Swapping side chains in a minibinder against a YlbF family regulator

The surface covered on the target, a YlbF family regulator from Clostridia, was mostly helical, with nonpolar side chains interspersed with charged ones and a loop at one edge. A 66-residue minibinder lay against it with two helices. All structures and binding changes here were computed, and none was checked by experiment.

Target sequence: MHNVFAKTRELADAIMQSEIYHQMRAAEEKAMKNPEASAILGEYMEAKGAVEMLLQSGDPDPAALKELSEKMDNCQERLQLIDEIVQLTQTREAFGNLIGQINQLLRFIVSGQVDDGGCGGSCDSCGSCDSCGGCSH

Starting binder: SPRLRYAYFIFLNQGKYKGERRRLRRALREAERRGDPEAAKETLIAILRLMLRSDEEAEREFRSEQ

Computed backbone of the complex, before any changes:
């Protein structure tokens, strides 16, 4: 048991020293320093707060809902035009793929499939990973 | 700042549901095109509730990382 934890810590250290981890952390710092991105996120969060209050009213005005929804969409579209946000999205996806590969190996051990490397776990059906629960890291 | 990190975390989690939001947006446009205001309102609320559920999920995950 102590050896398993020691090797797990070594794996975590290797992950944190990887190029993709550093690229992701650097992209996070650049995104947080971009004032245009920060302003658009503020607009998004403001519109989101207004939606929360409007939906609590019980009979929300559809014109108000539509206007707020379009503002949130506009914010998302504008953010995706900013290079630092695109890089952040891409590097987090790449890091997620690394973590997914590690988890797939670990799942192979738990499933008891040691002879052919085939994985029949339900998380493998996450071809549309945008909505896959439990495997989307 | 912590608030900016939180906002980015919320925004990035919305990407998990991009496909479902797009499907609902199509349904909304179809309801509007055929002049069905009840369906349009219900679909619009569904879109917004999906976005709020994504944010609640992200908020729980963000707190566990803090």
């Amino acid at each position: 048991m102590h050896n398993v934890f020691a090797k797990t810590r070594e794996l975590a250290d290797a992950i944190m020293q990887s190029e993709i981890y550093h690229q992701m952390r650097a992209a996070e710092e650049k995104a947080m320093k971009n004032p245009e991105a920060s302003a658009i996120l503020g607009e998004y969060m403001e519109a989101k707060g207004a939606v929360e209050m409007l939906l609590q009213s019980g009979d929300p005005d559809p014109a108000a809902l539509k206007e707020l929804s379009e503002k949130m969409d506009n914010c998302q579209e504008r953010l995706q035009l900013i290079d630092e946000i695109v890089q952040l999205t891409q590097t987090r996806e790449a890091f997620g793929n690394l973590i997914g590969q590690i988890n797939q190996l670990l799942r192979f051990i738990v499933s008891g499939q040691v002879d052919d490397g085939g994985c029949g776990g339900s998380c493998d059906s996450c071809g549309s990973c945008d909505s896959c629960g439990g495997c989307s890291h | 700042s912590p608030r900016l990190r939180y906002a980015y975390f919320i925004f990035l989690n919305q990407g998990k549901y991009k496909g479902e939001r797009r499907r609902l947006r199509r349904a909304l446009r179809e309801a509007e095109r055929r002049g069905d205001p009840e369906a349009a309102k219900e679909t619009l609320i569904a879109i917004l509730r999906l976005m709020l559920r994504s944010d609640e999920e992200a908020e729980r995950e963000f707190r566990s990382e803090q």

Each variant was compared with the parent sequence, the best design up to that point.

The first swap, A7G, removed the methyl group with which Ala7, on the binder's first helix, touched target Leu41 and Met45. Binding under A7G was predicted to be preserved, and the parent sequence stayed. Gly7 only grazed Leu41, suggesting that the methyl contributed little.

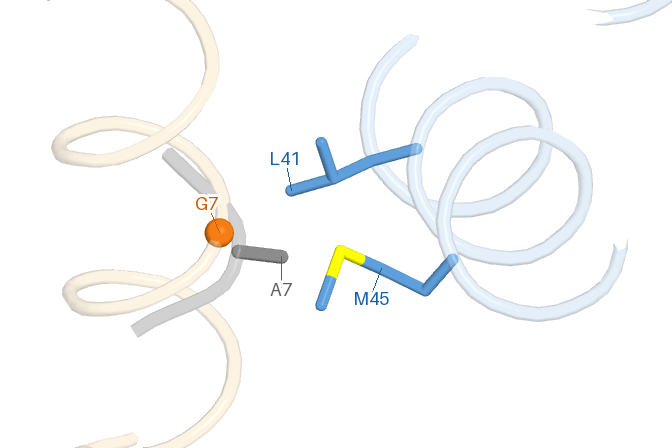
A7G beside target Leu41 and Met45, with the old side chain gray, the new one orange and target residues blue. The close-ups each come from a single predicted structure, whose polar contacts are dashed; some don't hold up in repeat predictions, and the text doesn't count them.

R25I/L44F changed both helices. Binder Arg25 had hydrogen-bonded to target Ser69 and formed a salt bridge with Asp73, while binder Leu44 lay against target Leu65 and Lys66. With the pair applied, binding was expected to weaken greatly. The binder could not be placed reliably, leaving no contacts to explain the result.

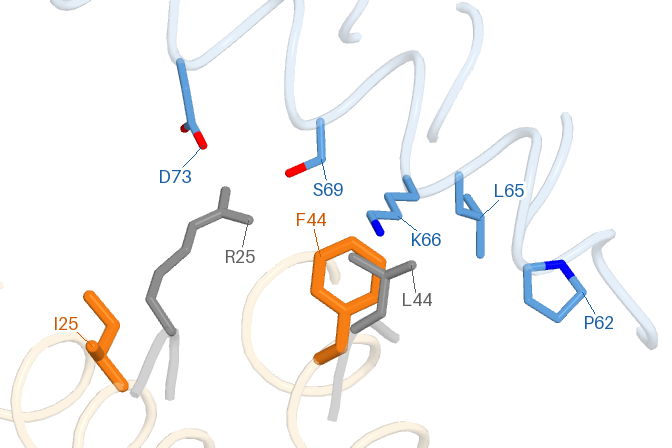
R25I/L44F with target Leu65, Lys66, Ser69 and Asp73.

A7G/R22A again trimmed binder Ala7 and also replaced Arg22, which had no lasting target contact. The pair appeared to have no effect on modelled binding. Gly7 brushed target Leu41 and Ala22 found no partner, so neither original side chain seemed essential.

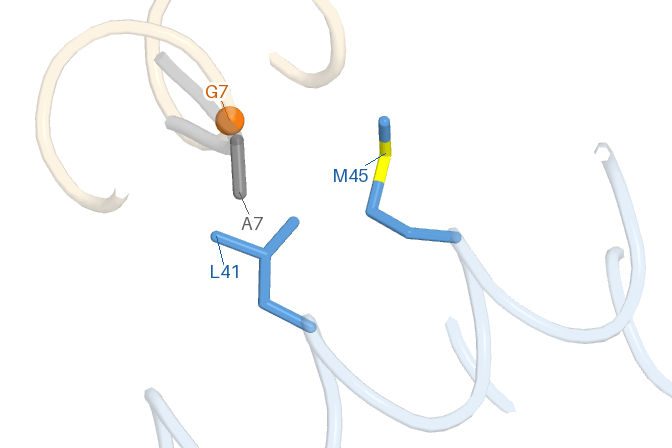
A7G with target Leu41 and Met45.

L4T put a smaller, polar residue at binder Leu4, which had rested on target Ser38. Predicted binding was about the same. Thr4 touched target Met32 instead, perhaps an even trade.

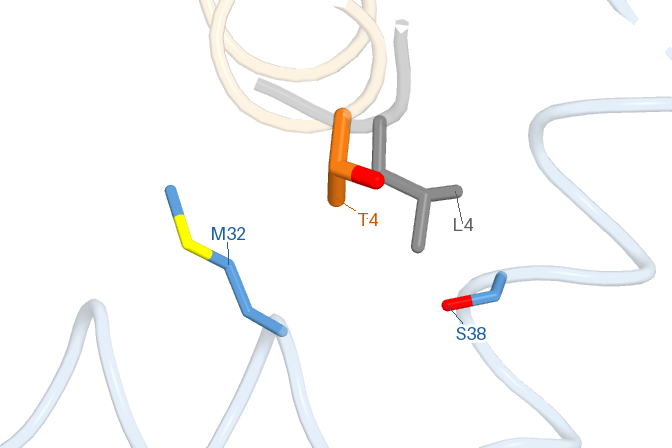
L4T with target Met32 and Ser38.

L4Q replaced the same leucine with an amide side chain. When it was applied, binding was expected to persist unchanged. Gln4 hydrogen-bonded to target Ser38, and this position near the binder's tip seemed to tolerate polar and nonpolar residues alike.

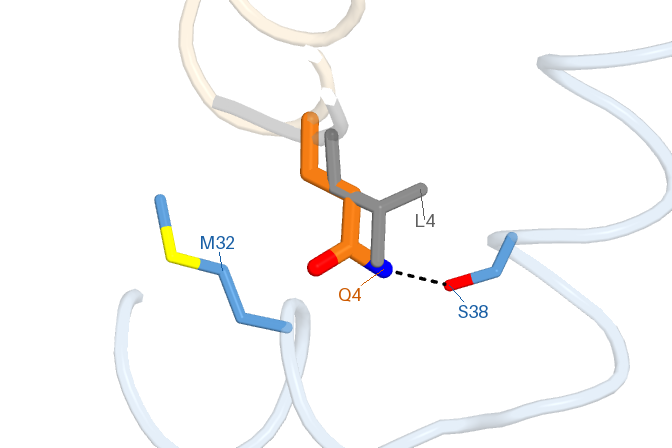
L4Q with target Met32 and Ser38.

K16Y/E61S altered binder Lys16, which skimmed target Ser136 and His137, and binder Glu61, which had no regular partner. The swaps appeared to leave computed binding as it was. Neither new residue engaged the target steadily, probably because both lay outside the main interface.

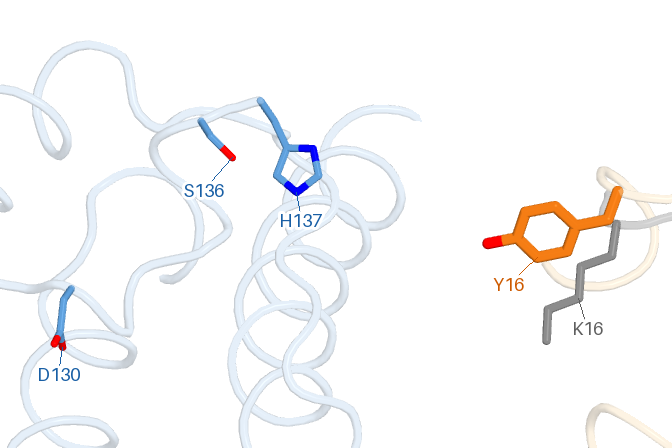
K16Y with target Asp130, Ser136 and His137.

K41F replaced Lys41 on the binder's second helix. This lysine had formed a salt bridge with target Asp59, hydrogen-bonded to the Pro60 backbone and leaned on Pro60 and Pro62. Binding under K41F was predicted to be impaired. Phe41 kept only Pro62, and the likely cost was the charged amino group that had held the target's loop.

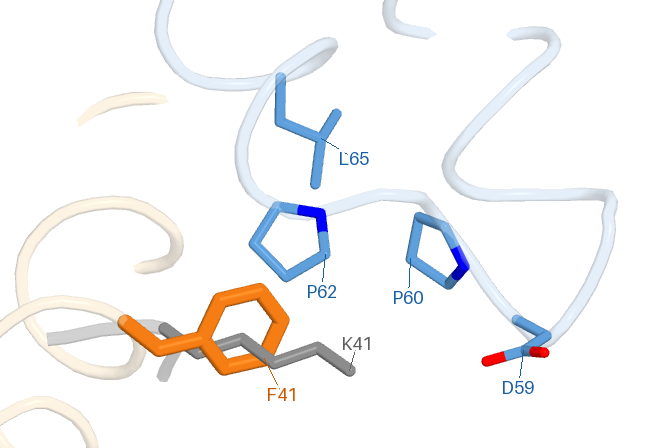
K41F with target Asp59, Pro60 and Pro62.

R25Y/D55E changed binder Arg25, the partner of target Ser69 and Asp73, and binder Asp55, which paired with target Lys48. With both applied, binding was expected to weaken sharply. Tyr25 hydrogen-bonded to Ser69 and Asp73 but offered no charge. Glu55 kept the salt bridge while approaching the like charge of target Glu52. Lost attraction, new repulsion or both could have been responsible.

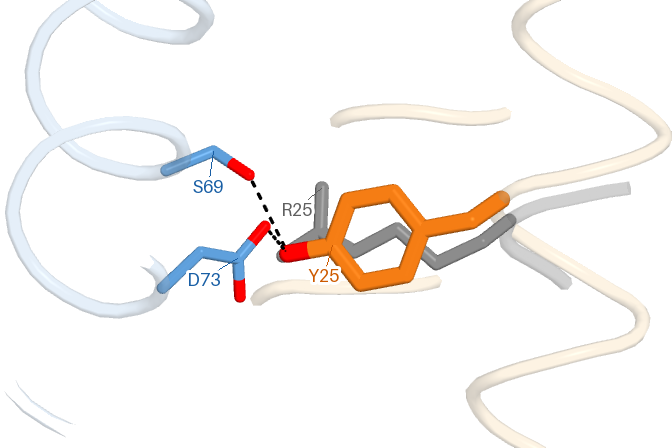
R25Y with target Ser69 and Asp73.

L4T/K41I revisited binder Leu4, by target Ser38, and binder Lys41, at the target's loop. The pair appeared to impair modelled binding. Thr4 again met target Met32, and Ile41 reached only target Pro62. Since L4T alone had been neutral, losing the lysine was the probable cause.

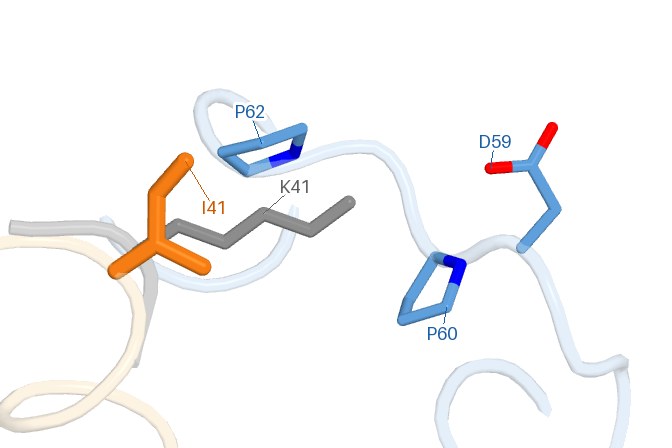
K41I with target Asp59, Pro60 and Pro62.

Y8L shrank binder Tyr8, which had hydrogen-bonded to the backbone of target Ala31 and nestled among Ala31, Met32, Leu41 and Ile85. Binding under Y8L was predicted to improve, and this variant became the parent sequence. Leu8 settled against target Leu41 and Leu88, while binder Leu4 reached target Leu41 and binder Arg5 paired with target Glu28. The smaller side chain may have let the helix seat better, outweighing the lost hydrogen bond.

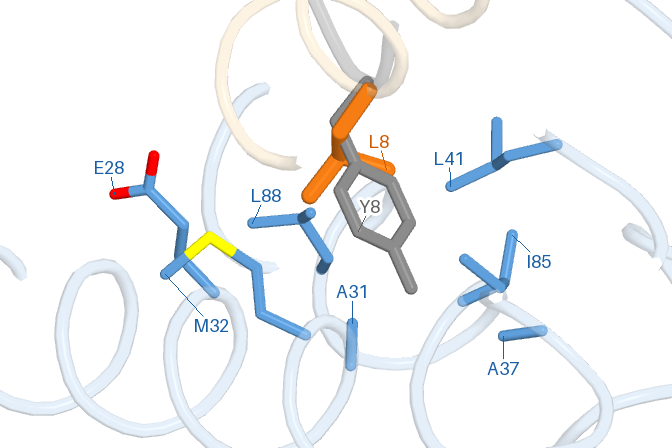
Y8L with target Ala31, Met32, Leu41, Ile85 and Leu88.

F9R/D55A replaced binder Phe9, which only grazed target Arg92, and binder Asp55, which in this parent sequence touched target Lys48 without a salt bridge. With the pair applied, binding was expected to strengthen, and both swaps were carried forward. Arg9 formed a salt bridge with target Glu28, though it also lay near the positive Arg92. Ala55 still touched Lys48, binder Ile10 gained target Met45 and Lys48, and some hydrogen bonds elsewhere disappeared. The new charge pair may have helped, as may removing an acid near target Glu52, but neither swap was tested alone.

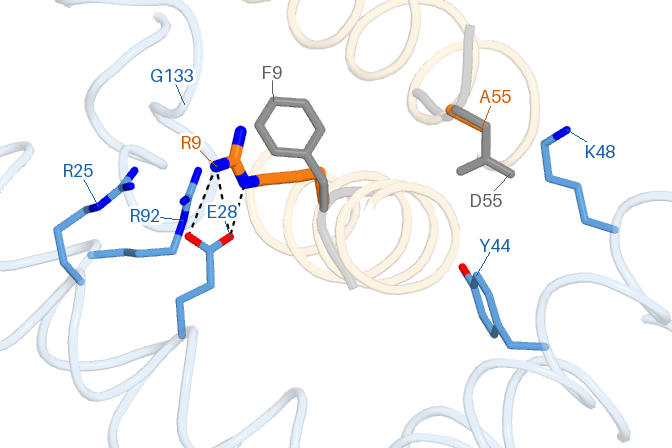
F9R/D55A with target Glu28, Lys48 and Arg92.

L44F/L52K changed binder Leu44, against target Leu65 and Lys66, and binder Leu52, against target Lys48, Val51 and Glu52. The pair appeared to impair computed binding severely. Phe44 kept the same neighbors, but Lys52 made no lasting contact and binder Lys41 lost its bonds to the loop. The ring's bulk or the new charge may have unsettled the second helix.

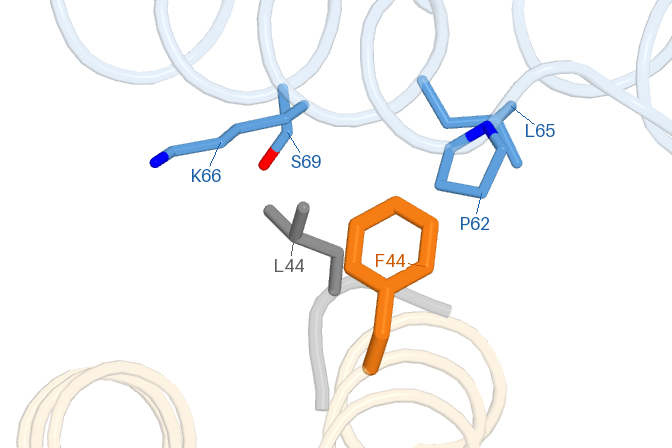
L44F with target Pro62, Leu65, Lys66 and Ser69.

L12Y enlarged binder Leu12, which sat against target Leu88 and Arg92. Predicted binding under L12Y was greatly impaired. Tyr12 kept Arg92 but lost Leu88, suggesting that the larger, more polar side chain could not fit where leucine had.

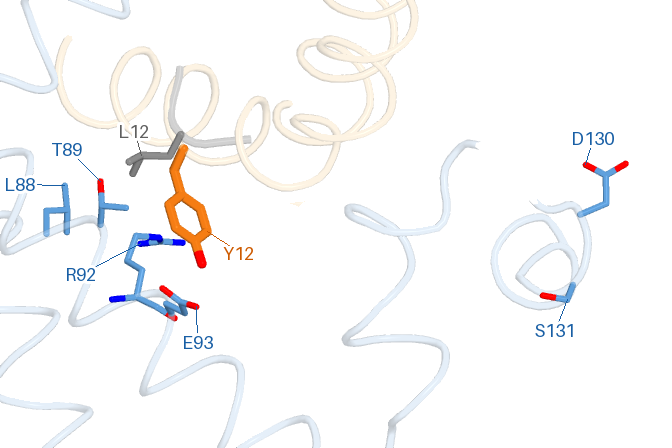
L12Y with target Leu88, Thr89 and Arg92.

L8Y/M51P restored tyrosine at binder Leu8, beside target Leu41 and Leu88, and replaced binder Met51, which touched target Lys48, Val51 and Met72. With both applied, binding was expected to weaken. Tyr8 regained its hydrogen bond, binder Leu4 lost target Ser38 and Leu41, and Pro51 lost Val51. Undoing Y8L probably contributed, and proline may also have strained the helix.

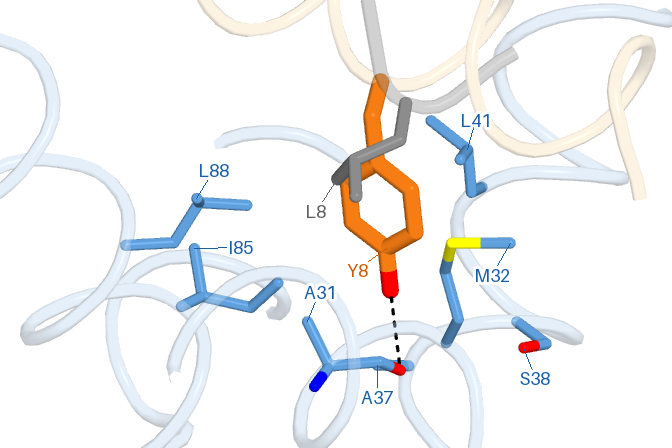
L8Y with target Ala31, Met32, Leu41, Ile85 and Leu88.

M51F put a ring in place of that same methionine. It appeared to have no effect on modelled binding and was not kept. Phe51 touched target Tyr44, Lys48 and Met72, apparently an adequate nonpolar substitute.

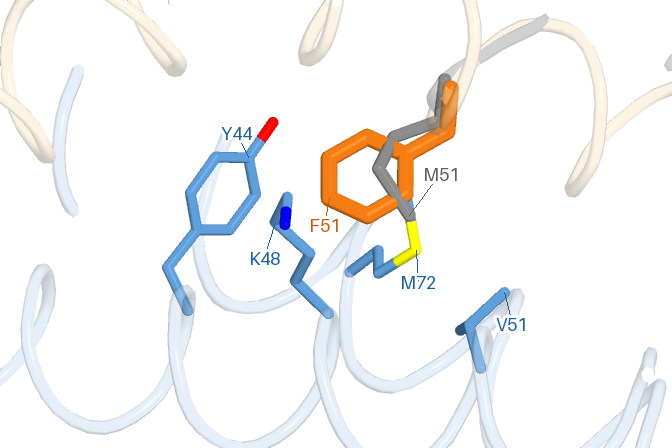
M51F with target Tyr44, Lys48, Val51 and Met72.

F11S/L48R changed binder Phe11, surrounded by target Leu41, Tyr44, Gln76, Leu79, Gln80 and Ile85, and binder Leu48, which met target Val51, Leu65 and Ser69. Binding under the pair was predicted to be far weaker. The binder shifted, with Ser11 touching Tyr44 and hydrogen-bonding through its backbone to Gln76, and Arg48 resting on target Leu55. Salt bridges to target Asp59 and Lys66 vanished. Polar residues probably suited these largely nonpolar sites poorly, though their separate effects were unknown.

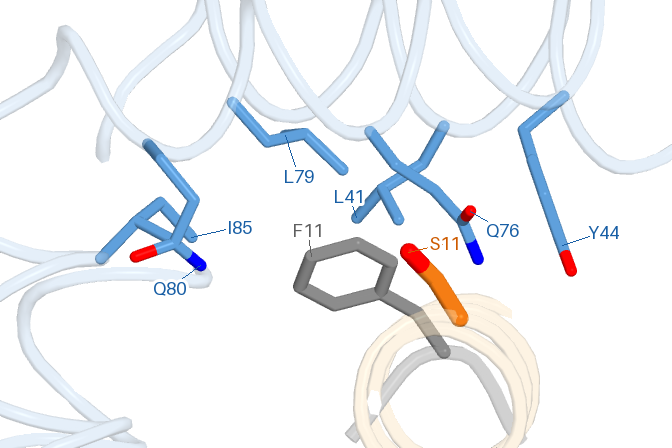
F11S with target Leu41, Tyr44, Gln76, Leu79, Gln80 and Ile85.

The best design overall carried Y8L/F9R/D55A. Its interface was modelled confidently, and it was predicted to bind far better than the start.

Final binder: SPRLRYALRIFLNQGKYKGERRRLRRALREAERRGDPEAAKETLIAILRLMLRSAEEAEREFRSEQ

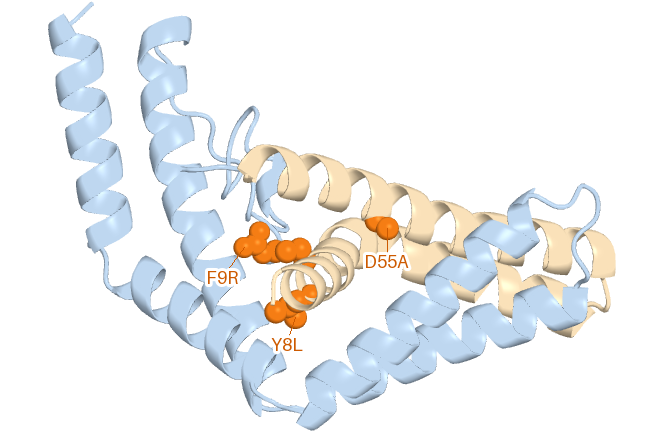
The whole final complex, with the target pale blue, the binder pale orange and side chains that differ from the start as orange spheres.

Against this target, the predictions favored a closely fitting nonpolar face flanked by complementary charges. On the binder's first helix, that meant leucine rather than tyrosine at positions 8 and 12, both against target Leu88, with binder Phe11 filling the neighboring patch. On the second, it meant keeping Leu44, Leu48 and Leu52, with methionine or phenylalanine at position 51, although those leucines and Phe11 were only changed in paired swaps.

Among the charges, binder Lys41 at target Asp59 had the clearest support. Paired swaps also favored binder Arg25 at target Asp73, and binder Arg9 at target Glu28 together with alanine at binder position 55. Binder positions 4, 7, 16, 22 and 61 tolerated the swaps tried. The predictions argued against removing the positive charges at positions 25 and 41, enlarging the central leucines, or putting polar side chains into the middle of the nonpolar face.